A minibinder against nicotinate-nucleotide adenylyltransferase

The surface covered by this binder was a mostly helical patch on a probable nicotinate-nucleotide adenylyltransferase from Enterobacteriaceae. It offered leucines, a threonine and a tryptophan for packing, along with a glutamate, two arginines and some adjoining loops.

Target sequence: MHEEILIAFYGGTFDPIHYGHLKSVIALSQFIKLQKVIFLLNQFPAHRPQPVASFQQRLMSIRLAISELSDSLFYLDKSECREEMPSYIVETFELLRSKYGSSIPLAFILGEDSLLTLPQWHRGLELLTLCHLLVCTRPGYDNWRVSYVNNKRWLNNRLTFDPQLIYKQPAGLIYCAPTPKLPISSSQIRERYRHGRSCRGLLPSSVQDYIDSQRLYR

Starting binder, 68 residues: MYTKEERILAQKAQVIIDIMEYEGIPLTEETILEEAKKRAKRIKDEKVYERFLEILREVMEERLREDQ

Here is the predicted structure of the unmutated complex.
């Protein structure tokens, strides 16, 4: 009996973490077997405004979310979520690749919107030499394949809808899963808190309690 | 025919070639060496790096034949 080994990482600012993040990855796990998903929390996201919540507040929110779900899918590893970690995801994956070796499939989970901006990230396309990309669907990105296919060999040469191909090589493929298009964003949640609106059902209740206790996003 | 280890190197080489095409960098002997210095510098074993360069050249040559 052979084992299919795939270590997946979910990177983001998570300001805050919400069900758009969590439920999308749970749905992804129904299309490709993920034994675990490890959060990568970025202190200073490239090409984005500085987070409103501190690194420690965002880290605690993730811990609370994982604990509330009682799910064995999500992990938060101190060695993978340190404040001194590199600012850019490619540098993080250089370290992860060194840690796990050249043969084990590694993957980075991202949304369709992020995938389309990959070439603009710091050494963005090089990420494909280090890991696979597992892509979750997002609202408003229904036709991007038609718009980009002819001009984008970096995308066309690696796009797959067969999850079994991911296990056969360590990096370089882009797997797109038809995950639910959940209309939940961190900015939506931050705006709701700013105006005193309920966030019930948008993120775990323990995370909501923590946000209240910290007086965040007001 | 590539060994298992060489297939891993070949997959990295294919990504580098795709990046070069995206960025508009012509595929030549000189340019692939320059891009390997930038994008494969973490291959520290000298013998593995030399083999990687051979594979990178082979991938480039195949891509040039396909584009004819």
């Amino acid at each position: 009996m052979h084992e299919e080994i795939l270590i997946a990482f979910y990177g983001g600012t998570f300001d805050p973490i919400h069900y758009g993040h969590l439920k999308s990855v749970i749905a992804l796990s129904q299309f490709i077997k993920l034994q675990k998903v490890i959060f990568l929390l970025n202190q200073f996201p490239a090409h984005r405004p500085q987070p409103v919540a501190s690194f420690q507040q965002r880290l605690m929110s993730i811990r609370l979310a994982i604990s509330e779900l009682s799910d064995s899918l999500f992990y938060l590893d101190k060695s993978e979520c340190r404040e001194e970690m590199p600012s850019y995801i490619v540098e993080t994956f250089e370290l992860l690749r060194s840690k796990y070796g050249s043969s084990i499939p590694l993957a980075f989970i991202l949304g369709e919107d992020s995938l389309l901006t990959l070439p603009q990230w710091h050494r963005g396309l090089e990420l494909l030499t280090l890991c696979h990309l597992l892509v979750c669907t997002r609202p408003g990105y229904d036709n991007w394949r038609v718009s980009y296919v002819n001009n984008k060999r970096w995308l066309n040469n690696r796009l797959t809808f067969d999850p079994q191909l991911i296990y056969k090589q360590p990096a370089g493929l882009i797997y797109c899963a038809p995950t639910p298009k959940l209309p939940i964003s961190s900015s939506q949640i931050r705006e709701r808190y700013r105006h005193g609106r309920s966030c019930r059902g948008l993120l775990p209740s323990s995370v909501q309690d923590y946000i209240d206790s910290q007086r965040l996003y007001r | 025919m590539y060994t298992k280890e060489e297939r891993i190197l070949a997959q990295k080489a294919q990504v580098i070639i795709d990046i070069m095409e995206y960025e508009g960098i012509p595929l030549t002997e000189e340019t692939i060496l320059e891009e390997a210095k930038k994008r494969a510098k973490r291959i520290k074993d000298e013998k593995v790096y030399e083999r990687f360069l051979e594979i990178l050249r082979e991938v480039m040559e195949e891509r040039l034949r396909e584009d004819q």

The binder's first helix lay against target L125, L128, T129 and W154, while its second helix reached target E126 and its third approached target R153. Every structure and every effect on binding described here was computed, not measured. Each mutant was made from the best design so far, called the parent, and compared with it. All changes were to the binder.

The first mutant combined I8E, Y22S and R42F, and it ranked far worse. In the parent, I8 had rested on target S103 and P170, Y22 on target P119, L125 and W154, and R42 on target E94, with a hydrogen bond to target S98. The mutant could not be placed reliably on the target. Losing the aromatic ring or adding charge at a packing site may have hurt, but the three effects could not be separated.

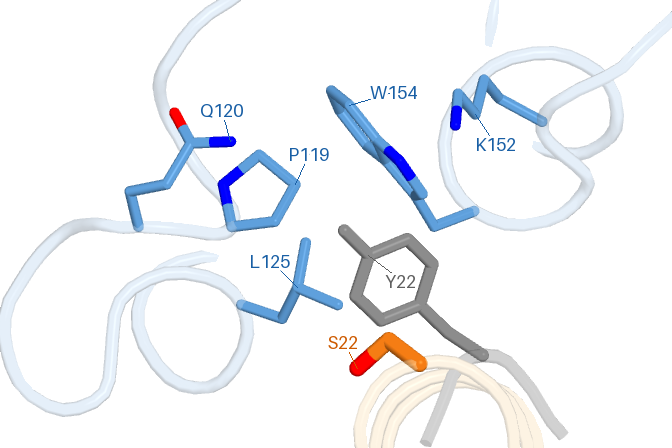
Y22S is shown with the old side chain in gray, the new one in orange and target residues, including P119, L125 and W154, in blue. These views use one predicted model apiece and draw its polar contacts as dashes; only those that persist from model to model count as bonds in the text.

E21D was predicted to boost binding. Both the glutamate and the aspartate formed a salt bridge with target R153, so the contacts did not explain the gain. Aspartate is one methylene shorter and may have held the same charge with less freedom to move. This mutant became the parent.

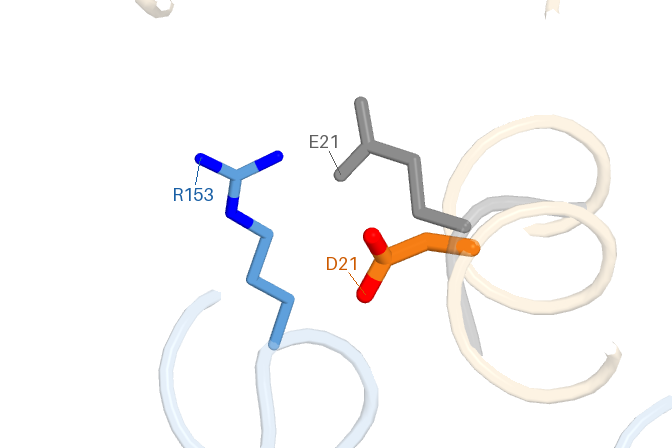
E21D is shown beside target R153.

I8L gave a predicted loss. Isoleucine had touched target P170, and leucine reached target S102 as well, but farther along the helix binder D21 lost its salt bridge to target R153. The differently branched side chain may have shifted the helix, a reminder that a change can act at a distance.

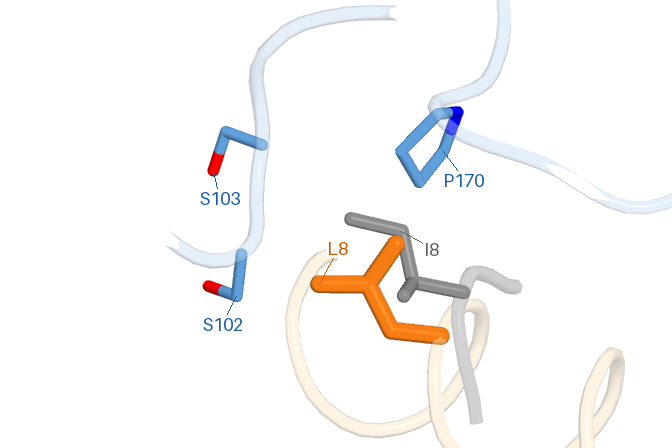
I8L is shown with target S102, S103 and P170.

R42E was computed to be unfavorable. The arginine, in a binder loop, had lain against target E94 and hydrogen-bonded to target S98, whereas glutamate found no lasting partner. An acid was probably a poor neighbor for E94, and new packing between binder V15 and target R158 did not make up the difference.

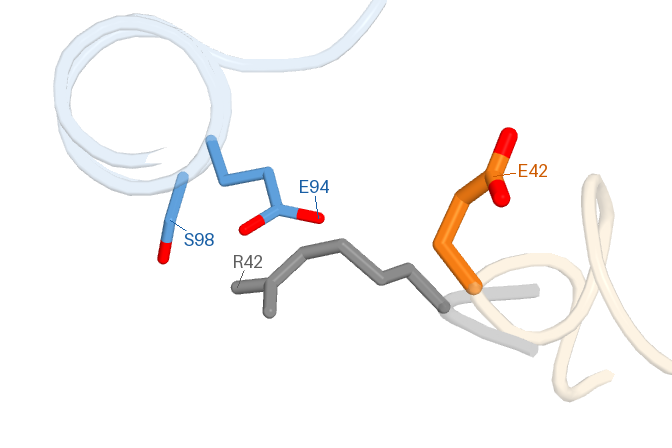
R42E is shown near target E94 and S98.

D18W brought a large predicted loss. From the first helix, the aspartate had packed against target R153 and W154, hydrogen-bonded to target N157 and formed a salt bridge with target R158. With tryptophan, no dependable bound arrangement emerged. A bulky, neutral ring presumably fitted badly where a small acid had sat among arginines.

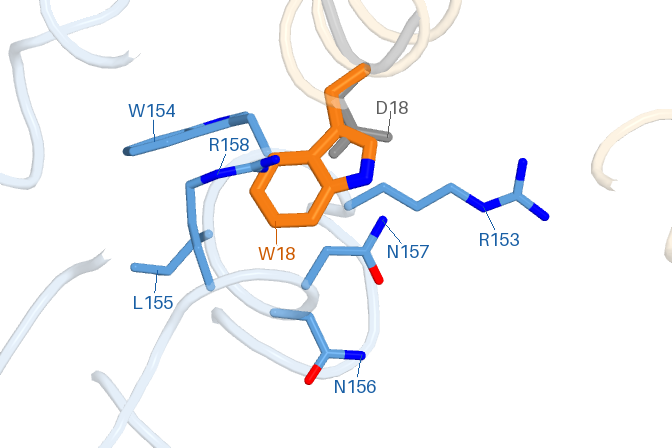
D18W is laid onto the earlier design's pose, near target R153, W154, N157 and R158.

The mutant carrying K12Y, V15A and D67R ranked far worse. K12 had leaned on target T129, V15 on target L128 and T129, and D67 had paired with the charge of target R153. The mutant's position on the target was uncertain, so its contacts could not be read. Added bulk, lost packing and repulsion between arginines were all possible causes.

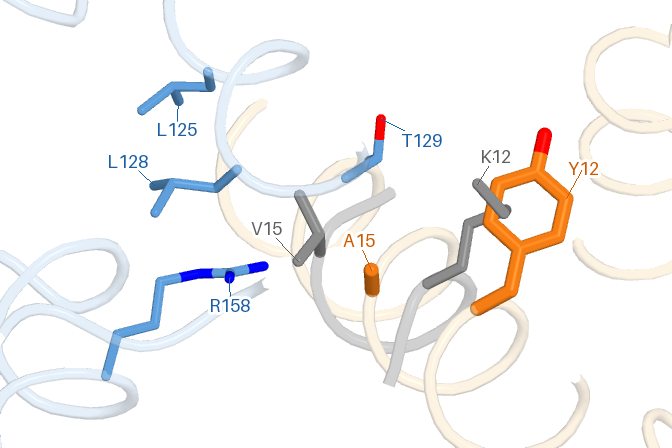
V15A and K12Y are shown with target L125, L128, T129 and R158.

V15A alone was predicted to diminish binding sharply. Alanine lacks the two methyl groups that valine had offered to target L128 and T129, and the binder again had no convincing placement. This change could have accounted for the preceding result by itself, although that did not show K12Y or D67R to be harmless.

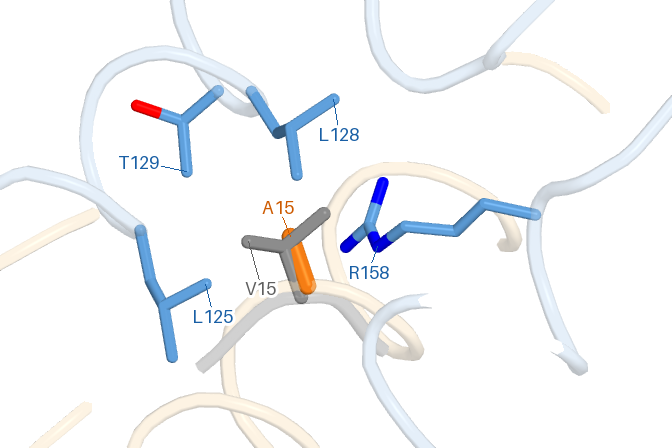
V15A is shown facing target L125, L128, T129 and R158.

V15T was computed to be strongly unfavorable. Threonine, close to valine in shape, still met target L128 and T129 and added packing and a hydrogen bond with target R158. However, binder D18 lost its packing with target R153 and its hydrogen bond to target N157, and binder R39 no longer packed against target E126. A hydroxyl is costly to strip of water, and here it may also have unsettled the neighboring polar contacts.

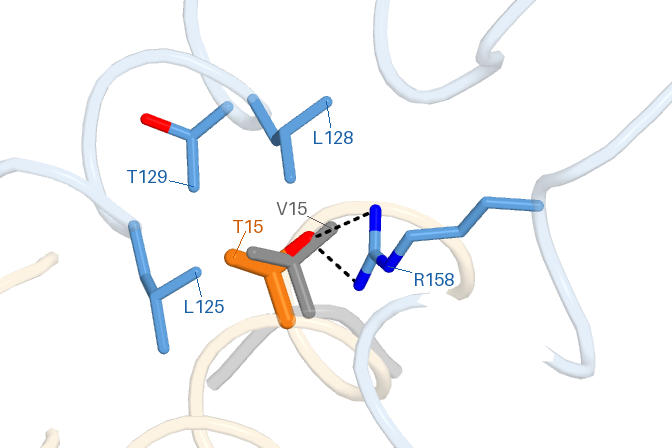
V15T is shown among target L125, L128, T129 and R158.

R63F produced a large predicted loss. In the third helix, R63 had lain against target R153 despite their like charges. Phenylalanine kept that packing without the charge, while binder D18 lost its own packing with R153. Removing an apparent repulsion did not help, and the contacts hardly explained the size of the loss.

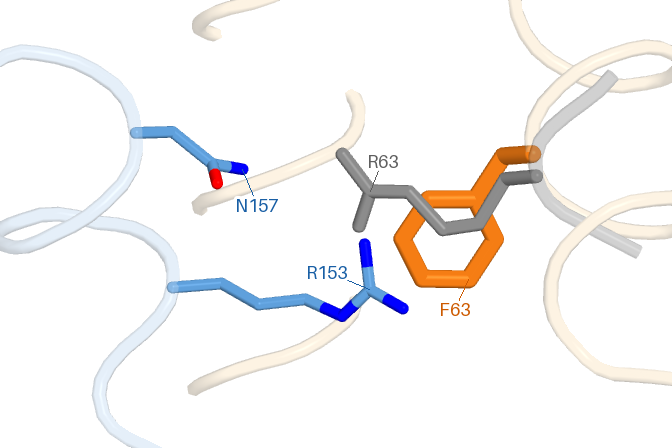
R63F is shown with target R153 and N157.

V15L ranked worse. Leucine still covered target L128 and T129, and both it and binder D18 gained packing with target R158. In exchange, binder K12, D18 and I19 lost their packing with target T129, W154 and E126, respectively. The larger side chain may have propped the helix away from the surface. Together, the changes at position 15 suggested a need for both valine's size and its nonpolar character.

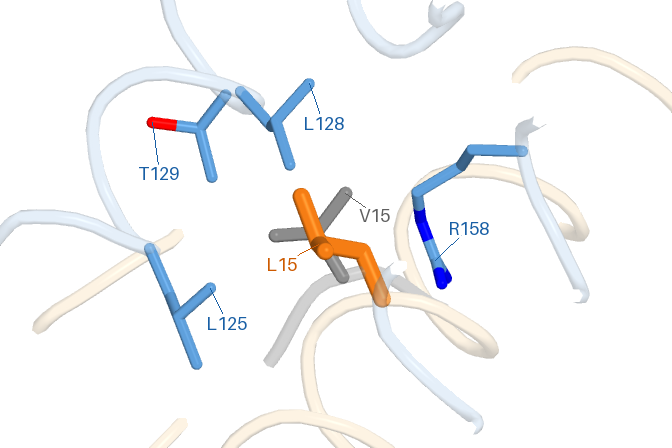
V15L is shown against target L125, L128, T129 and R158.

Q11N gave a predicted gain. Glutamine had touched and hydrogen-bonded to Q169 in a target loop, whereas the shorter asparagine bonded to the backbone of target L128 and to target R158. Binder D18 gave up its contacts with target R153 and N157, and binder I19 its contact with target E126. Tying the amide to the helical patch apparently outweighed those losses, and Q11N joined E21D in the parent.

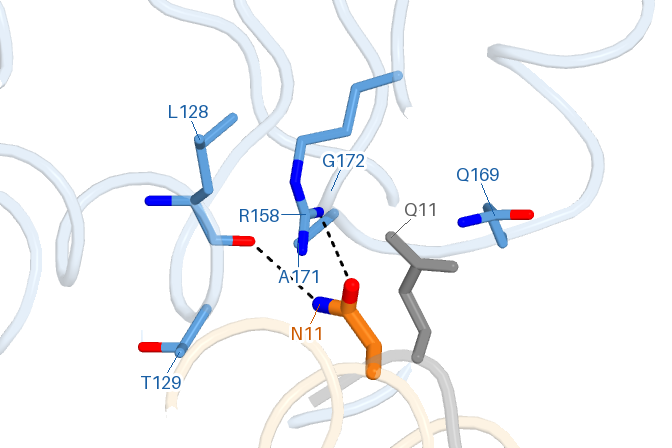
Q11N is shown with target L128, T129, R158 and Q169.

D67N left predicted binding about the same. A salt bridge to target R153 became a hydrogen bond to the same residue, suggesting that a neutral polar group served about as well as an acid at this end of the third helix. The parent stayed as it was.

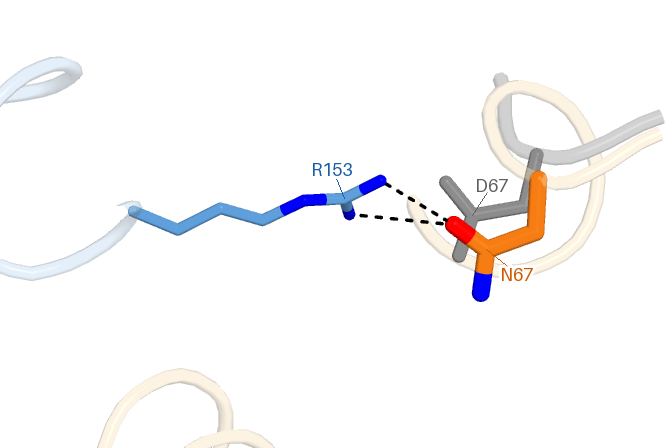
D67N is shown next to target R153.

K12H, D45E and D67N together were predicted to boost binding greatly. Histidine rested on target T129 as lysine had, loop position 45 made no persistent target contact with either side chain, and N67 again hydrogen-bonded to target R153. The clearest difference lay at binder R42, which left target E94, packed against target L130 and hydrogen-bonded to both the backbone and side chain of target T129. That rearrangement may have supplied the gain. D67N had been neutral alone, but no single change could be given the credit. All three were carried into the new parent.

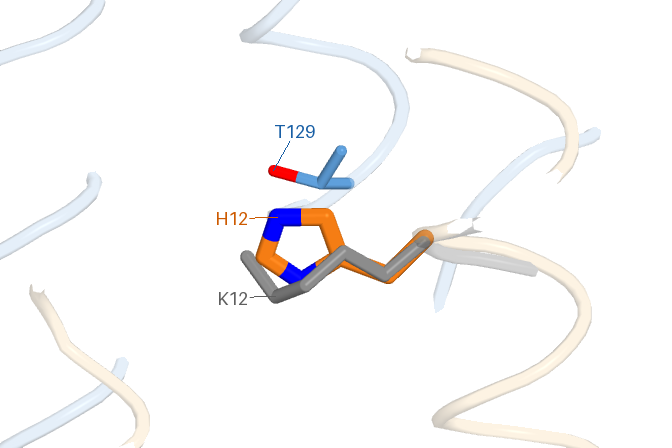
K12H is shown beside target T129.

The combination of D18T, R39K and R63M ranked far worse. T18 still touched target W154 but lacked the salt bridge to target R158. K39 kept the salt bridge to target E126 without arginine's packing, and M63 only grazed target R153. Binder R42 also lost its hold on target T129 and L130. A salt bridge from binder D21 to target R153 and packing of binder Y22 against target W154 did not compensate. The result fitted the earlier losses at positions 18 and 63 without isolating either.

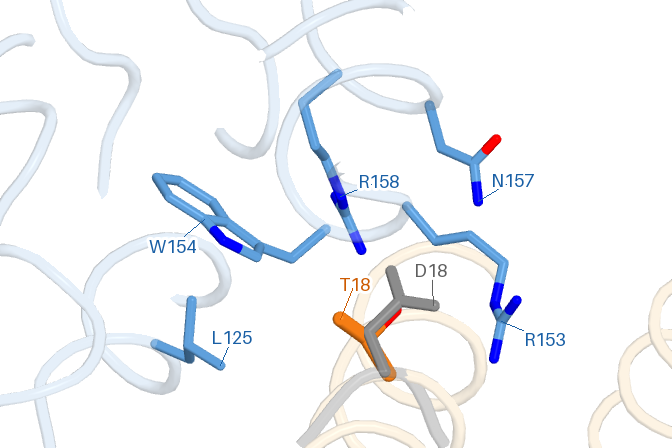
D18T is shown with target R153, W154, N157 and R158.

H12N was predicted to diminish binding. Asparagine remained against target T129, but binder R42 lost its hydrogen bond to that residue's backbone. Since this bond had also been absent with lysine at position 12, the histidine ring may have helped to position the arginine.

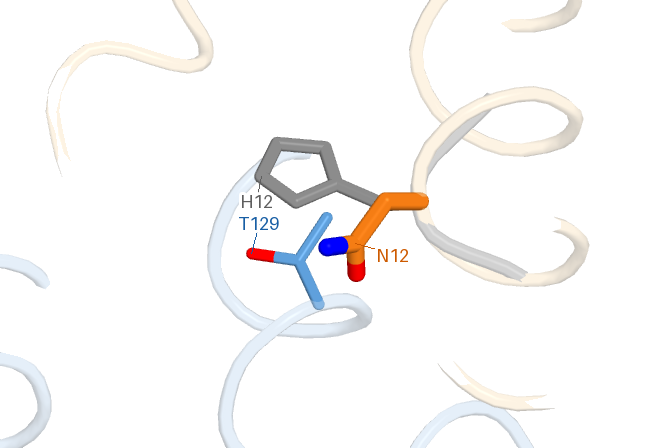
H12N is shown with target T129.

R63E was computed to be highly unfavorable. Glutamate stayed against target R153 and turned the like-charge pairing into a salt bridge. Binder D18 also gained a salt bridge to R153 and binder D21 packed against it, while binder N67 lost its hydrogen bond there. These contacts did not readily explain so large a loss. Arginine 63 may have had a role within the binder, perhaps balancing nearby acids, that none of its replacements could fill.

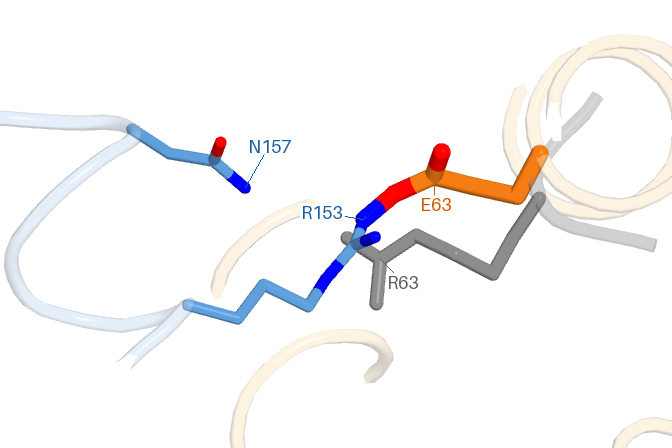
R63E is shown near target R153 and N157.

The best design overall carried Q11N, K12H, E21D, D45E and D67N. It ranked far better than the start, and its interface was predicted with confidence.

Final sequence: MYTKEERILANHAQVIIDIMDYEGIPLTEETILEEAKKRAKRIKEEKVYERFLEILREVMEERLRENQ

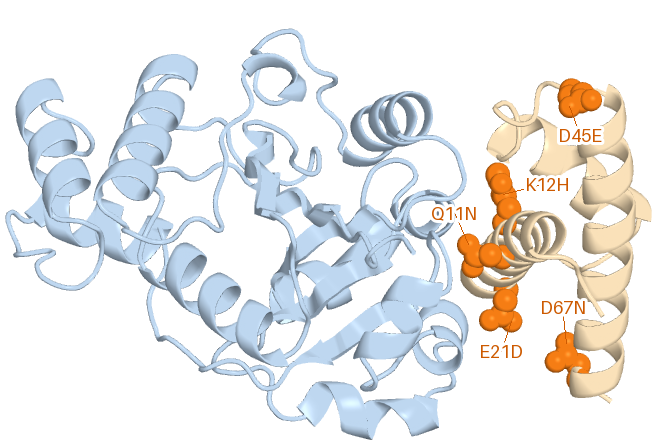
The whole final complex is shown with the target in pale blue, the binder in pale orange and the side chains that differ from the start as orange spheres.

The predictions favored a binder whose first helix fitted closely against the target's helical patch. Position 15 needed valine over target L128 and T129, flanked by I8 on target P170, I19 on target L125 and E126, and Y22 on target P119 and L125, though the last two binder positions were never changed alone. Short polar side chains suited the same helix: asparagine at 11 for target R158 and the L128 backbone, and aspartate at 18 for R158. Aspartate was also preferred at 21, although its salt bridge was absent from the final model. Histidine at 12 and arginine at 42 met target T129, arginine at 39 paired with target E126, and arginine at 63 faced target R153 alongside asparagine or aspartate at 67.

The changes to avoid, by these predictions, were a smaller, larger or polar residue at 15, leucine at 8, asparagine at 12, a bulky ring at 18, an acid at 42, and replacing arginine at 63 merely because the charges looked mismatched.